Target, a short-chain dehydrogenase from Bacillales: MKTFIITGASKGLGAALAEQCLEKGFRCILVARTFVSKSNDKEVENNEDLTFVTADLTETNHLERVMDDIISHFNNDEDELYFINNAGMVEPIKRIGELDPEVFILHAKLNYLAPAILMDTFLKRTKGYKNKKVVVNISSGAAKNPYEGWGAYCSSKAGLEMYTRVAGAEQLREENPAYVISFSPGVMDTNMQKVIRSANETDFADSAKFHDYKEKGILRTPDFVANILLELLHEKELDNGKFYDIKELIT

Starting nanobody, numbered sequentially along the chain: EVQLVESGGGVVQPGGSLRLSCAASGFTFSKSPLYWYRQAAGIERELIASINVVGHTRYVDSVKGRFTISRDNSENTMYLQMNSLRAEDTGLYYCAAFTLRVNYGQELIPYDYWGQGTLVTVSS

Folding the sequences together gives this model.
Amino acid sequence: MKTFIITGASKGLGAALAEQCLEKGFRCILVARTFVSKSNDKEVENNEDLTFVTADLTETNHLERVMDDIISHFNNDEDELYFINNAGMVEPIKRIGELDPEVFILHAKLNYLAPAILMDTFLKRTKGYKNKKVVVNISSGAAKNPYEGWGAYCSSKAGLEMYTRVAGAEQLREENPAYVISFSPGVMDTNMQKVIRSANETDFADSAKFHDYKEKGILRTPDFVANILLELLHEKELDNGKFYDIKELIT
Amino acid sequence: EVQLVESGGGVVQPGGSLRLSCAASGFTFSKSPLYWYRQAAGIERELIASINVVGHTRYVDSVKGRFTISRDNSENTMYLQMNSLRAEDTGLYYCAAFTLRVNYGQELIPYDYWGQGTLVTVSS
């Protein structure tokens, strides 16, 4: 049996992963700031297959408590564990020298500190766990390439990428290692993509390029990307610390 | 429209058996985990058994070894075989399905679906 922990689970790739994981018979622990409910005016209720954890991951001094809550829902060493650090934002989209420091701080908290601290806490709390453990840090080409206007986004993804590589190298020395990887989903038709396209060209030089992606219909659906990630995770040999690019998985 | 309709409840003596059925329509049955809940008078309903989409089952301790949950995806029907019934098994039995869907705005929307319940009475 498999348990998936998914941050940013209420929208986009996280939502698609959650839907597909449930349909495959996996247990899901879903983390987001809010969840929409269609159930007769009631708050969303947990059950044995679905746990909903409401958390603001920018509140970095509470992240260990968030992870302890997540862990309280585990099946005591019975499941394979897949922790997907997916929550993120692209703002601020400004040239360096024009950043709003408060927005940059929130970005760094959400895109770098939250996945780093959650992963650190997960590894710390599961050190004695005997079944398979996988951490996936959702990444981007921005971890590898500069984009004007994405100083915050590029630097946070690059930092998390290096942290992923360090964690992967360290895990090779553990008695019961976790697999720690990065996954780059490419360009998807999501709310984040809408924010990117809404930036004006003075703030984000590649704005027209991303409008072109939408117009030409070359954006991948979150459903397609989620399926590719889940197929990757079914493969028997993950390389610890590796950056997996979707483009290389679909050829 | 989603419907879950339980049947097979009734009166039975202690030690007896019943088989409950839950006929489902209006959603993709084969892609949904399924559940039996029980509610005794004056008590909150409790989960007693579940079966996921690949057939893995779970039971609370009070029914383990006596009850068997199963599903038939070709008939869109879930079953609960109840053996060695006890007086404390008396109550209203509900089937439920919990699903996730992603809408046009790519938002995750959880749904819960419930039947009306079928009464099981265990008395001498």

Nothing here is measured; all structures and effects on binding are model predictions.

## Trial 1: Y35F and R101K

Annotation for the binder: Y35F with R101K is predicted to make it bind far worse. In the parent, Y35 in CDR1 hydrogen-bonds to target N47 and D49, while R101 in CDR3 only grazes target E19. Losing the tyrosine hydroxyl is a plausible cause, but the mutations come together and the variant cannot be placed reliably. The starting design remains the parent.

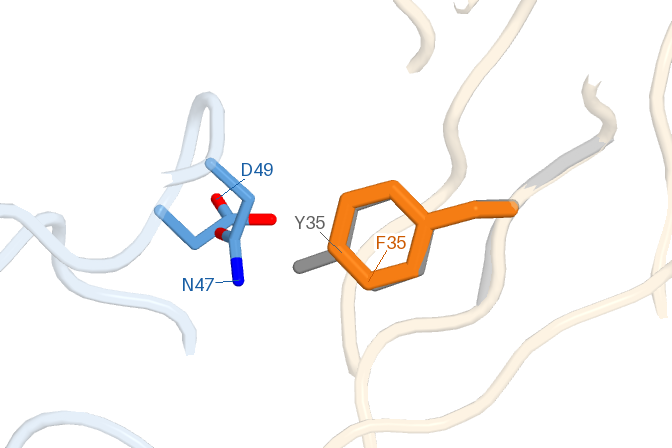
Y35F laid onto the parent's pose near target N47 and D49, with the old side chain gray, the new one orange and target residues blue. Only one of the repeated predictions is pictured each time, with dashes for its possible hydrogen bonds; only those that persist from model to model count as bonds in the text.

## Trial 2: Q106N and P110I

There is reason to expect that Q106N with P110I, both in CDR3, makes binding stronger. N106 keeps the glutamine's contacts with target G12, D189 and P222. Where P110 rests on target V44 and F52, I110 meets F35, V36, S37 and F52 and forms backbone hydrogen bonds with V36 and K38. Isoleucine has the backbone NH that proline lacks, which may allow this strand-like pairing, though neither mutation is tested alone. Both carry forward.

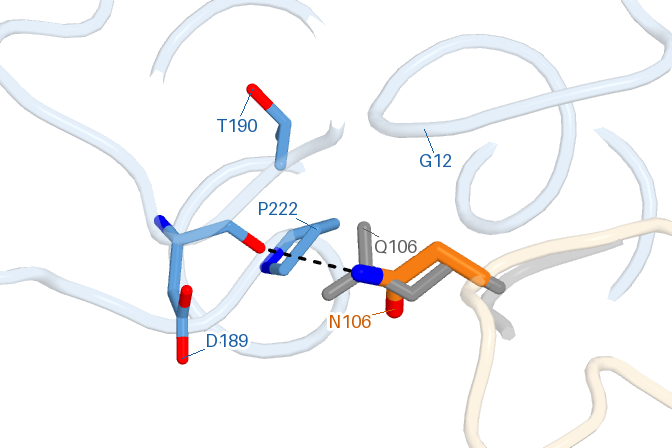
Q106N with target G12, D189, T190 and P222.

## Trial 3: L108Y

On the matter of L108Y, predicted binding suffers badly. L108 in CDR3 nestles against target S10, A15 and A18 and shares a backbone hydrogen bond with S10. The variant has no dependable modelled complex, but tyrosine may simply be too bulky for this site. The parent stands.

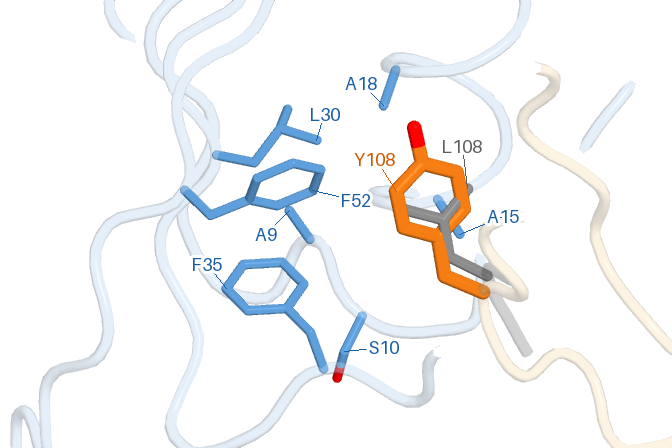
L108Y among target S10, A15, A18, F35 and F52.

## Trial 4: D112S

The D112S mutation boosts predicted affinity. D112 in CDR3 hydrogen-bonds to target S39. Serine keeps a bond there, pairs its backbone with target K38 and N40, touches E43 and bonds to the V44 backbone. Binder W114 also gains contacts with target N40 and D41. Removing a negative charge near the target's acidic D41 and E43 probably lets the loop settle closer. D112S joins the parent.

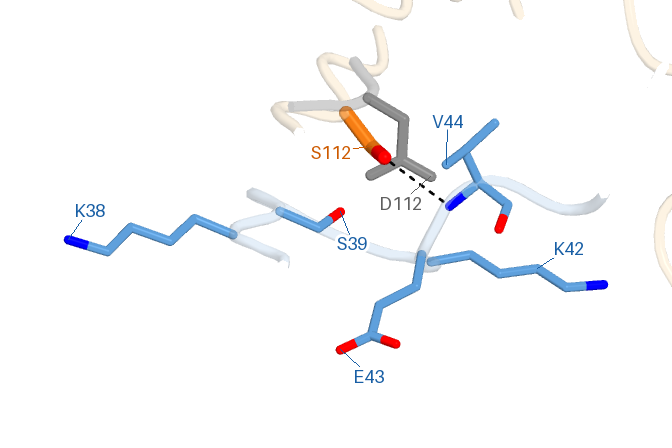
D112S beside target K38, S39, E43 and V44.

## Trial 5: F98Y and T99V

The likely effect of F98Y with T99V, as modelled, is that binding gets neither stronger nor weaker. In CDR3, F98 touches target V44, and tyrosine adds N47 and L50. T99 only brushes target L22, and valine makes no lasting contact. The wider reach at position 98 brings no evident benefit, and neither mutation is kept.

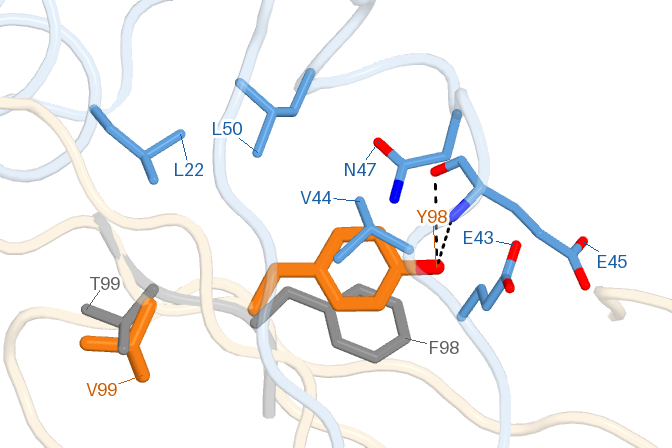
F98Y and T99V with target L22, V44, N47 and L50.

## Trial 6: F98T

Annotation for the binder: F98T leaves its predicted binding about the same. The smaller side chain trades contact with target V44 for L50, and binder framework residue R45 switches its salt bridge from target D41 to E45. An aromatic ring appears dispensable here. The parent is unchanged.

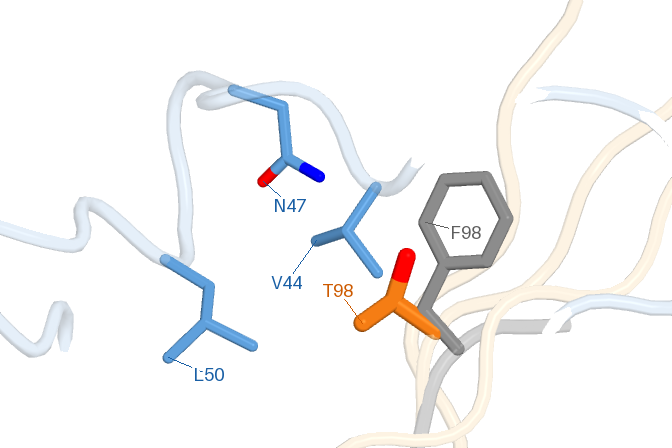
F98T near target V44, N47 and L50.

## Trial 7: L108F and I110N

There is reason to expect that L108F with I110N makes binding much weaker. Both positions keep their backbone hydrogen bonds, but F108 loses target A18. N110 loses target F35 and V44 while adding hydrogen bonds to V36 and S37. A ring may fit poorly at 108, as trial 3 suggests, and a polar amide may suit the greasy surface at 110 badly. The two effects cannot be separated, and both mutations are dropped.

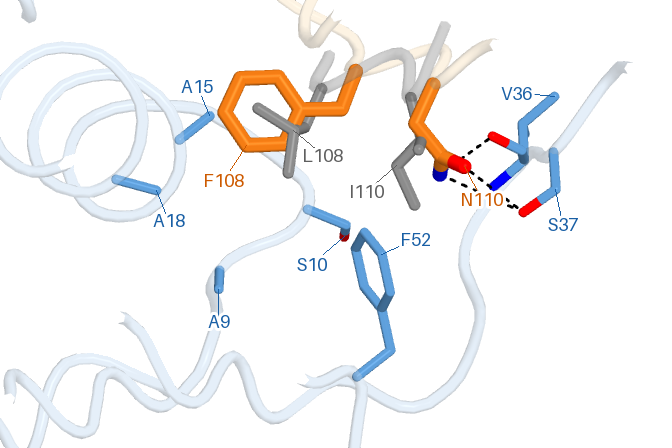
L108F and I110N with target S10, A15, A18, V36, S37 and F52.

## Trial 8: Y35M and S112N

On the matter of Y35M with S112N, computed binding suffers. Methionine loses the tyrosine's hydrogen bonds to target N47 and D49 and scarcely reaches N47. N112 retains backbone pairing with target K38 and N40 but gives up the bonds to S39 and V44 and the contact with E43. Either set of losses could be responsible, and the parent stays.

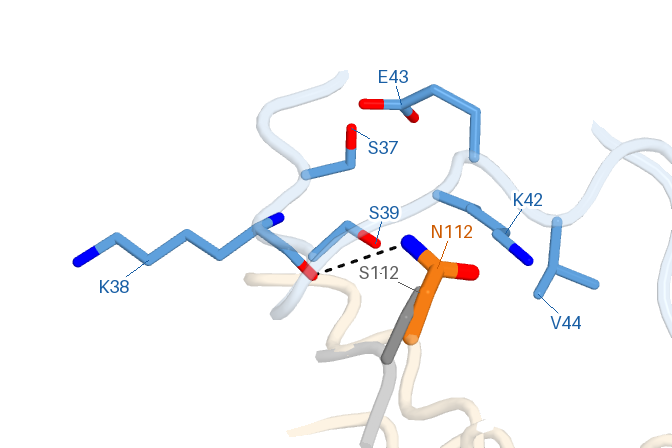
S112N beside target K38, S39, E43 and V44.

## Trial 9: P33I and F98T

Together, P33I and F98T boost modelled affinity. P33 in CDR1 touches target L22, whereas isoleucine spans L22 and L50. Position 98 again shifts from target V44 to L50, and binder V53 and V54 gain contacts with target L22 and G25, respectively. Since F98T alone is neutral on this parent, the gain points to P33I, alone or in concert with T98, probably through fuller cover of the two leucines. Both carry forward.

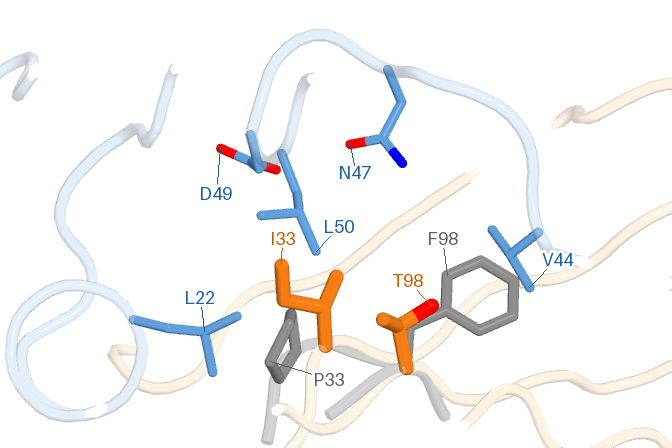
P33I and F98T with target L22, V44 and L50.

## Trial 10: R58H and R101Y

The expected effect of R58H with R101Y is that binding stays about level. R58 in CDR2 forms salt bridges with target E48 and D49, while histidine merely leans on E48. R101, which in this parent bridges to target E19 and E23, becomes a tyrosine that skims E19. These charge pairs may be worth little, or relief of repulsion between binder R58 and target R27 may offset their loss. Neither mutation is kept.

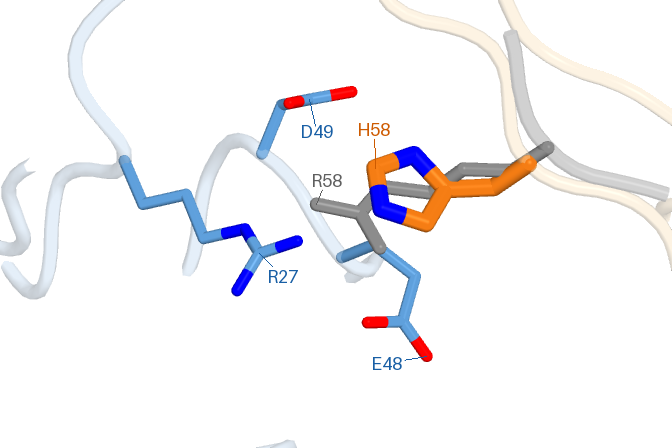
R58H near target R27, E48 and D49.

## Trial 11: R58Y and S112Y

Annotation for the binder: with R58Y and S112Y, it is predicted to bind much as before. Y58 touches target E48 but forfeits both salt bridges. Y112 lies along target S37, S39, E43 and V44, keeping hydrogen bonds to K38 and S39 and losing those to N40 and V44. Tolerance of so large a residue fits the idea that charge matters more than size at 112. The parent is retained.

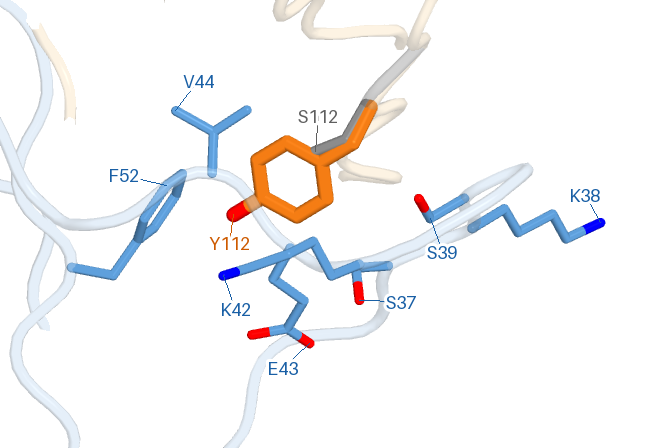
S112Y with target S37, K38, S39, E43 and V44.

## Trial 12: N106T

There is reason to expect that N106T makes binding neither stronger nor weaker. Threonine preserves the backbone hydrogen bond with target G12 but loses the asparagine's contacts with D189 and P222, suggesting that those contribute little. The parent keeps N106.

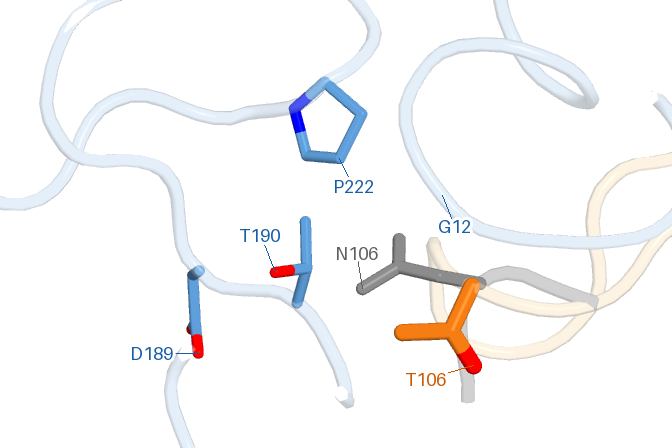
N106T near target G12, D189, T190 and P222.

## Trial 13: V53P and T98V

On the matter of V53P with T98V, predicted binding is essentially unaffected. Proline at 53 in CDR2 sits against target L22 and E23, just as valine does. Position 98 swaps target L50 for V44 and again looks permissive. Neither mutation carries forward.

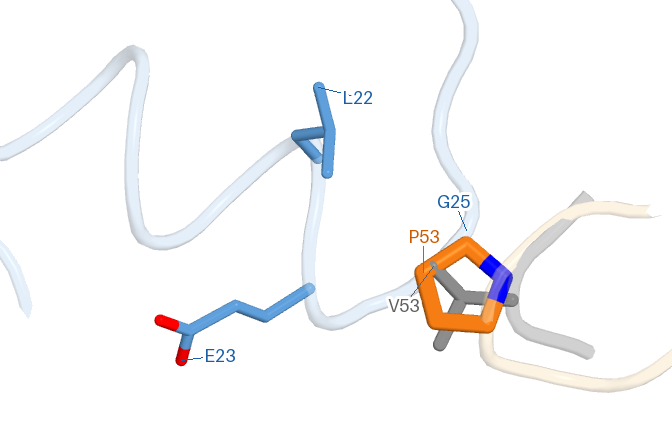
V53P, from the double mutant, with target L22, E23 and G25.

## Trial 14: V53P

The V53P mutation alone spares predicted affinity. Contacts with target L22 and E23 persist, and new ones, from binder I33 to target D49 and binder V54 to target K24, bring no clear gain. The parent keeps V53.

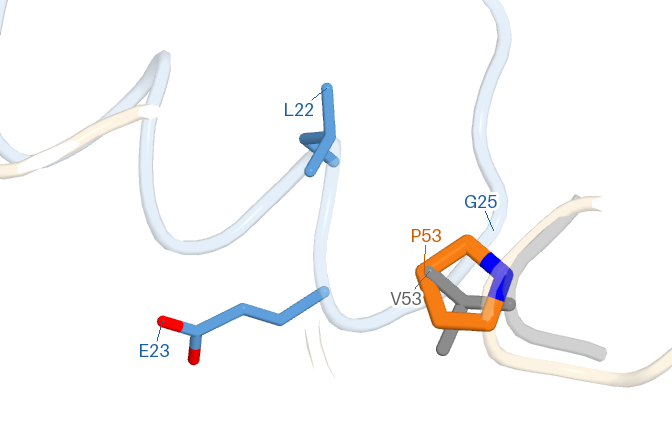
V53P beside target L22, E23 and G25.

## The resulting design

The best design of the series comes from trial 9 and carries P33I, F98T, Q106N, P110I and D112S. Its interface is modelled with confidence, and it is predicted to bind far better than the start.

Final sequence: EVQLVESGGGVVQPGGSLRLSCAASGFTFSKSILYWYRQAAGIERELIASINVVGHTRYVDSVKGRFTISRDNSENTMYLQMNSLRAEDTGLYYCAATTLRVNYGNELIIYSYWGQGTLVTVSS

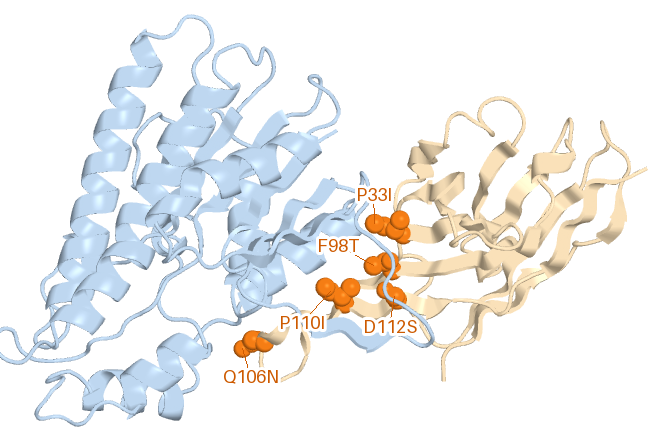
The whole final complex, with the target pale blue, the binder pale orange and side chains that differ from the start as orange spheres.

## What this target wants

The predictions favor a CDR3 that pairs its backbone with target V36, K38 and N40 and presents aliphatic side chains to the neighboring nonpolar surface. That means leucine at binder 108 against target A15 and A18, isoleucine at 110 against target F35 and F52, and an uncharged residue such as serine at 112. In CDR1, they favor isoleucine at 33 across target L22 and L50, and tyrosine at 35 bonding to target N47. The evidence for 33, 35 and 110 comes from paired mutations.

Binder positions 53, 98 and 106 tolerate the substitutions tried, and the salt bridges from 58 and 101 appear replaceable. The predictions argue against an aromatic ring at 108 or aspartate at 112 and, less directly, against proline or asparagine at 110 or loss of the hydroxyl at 35.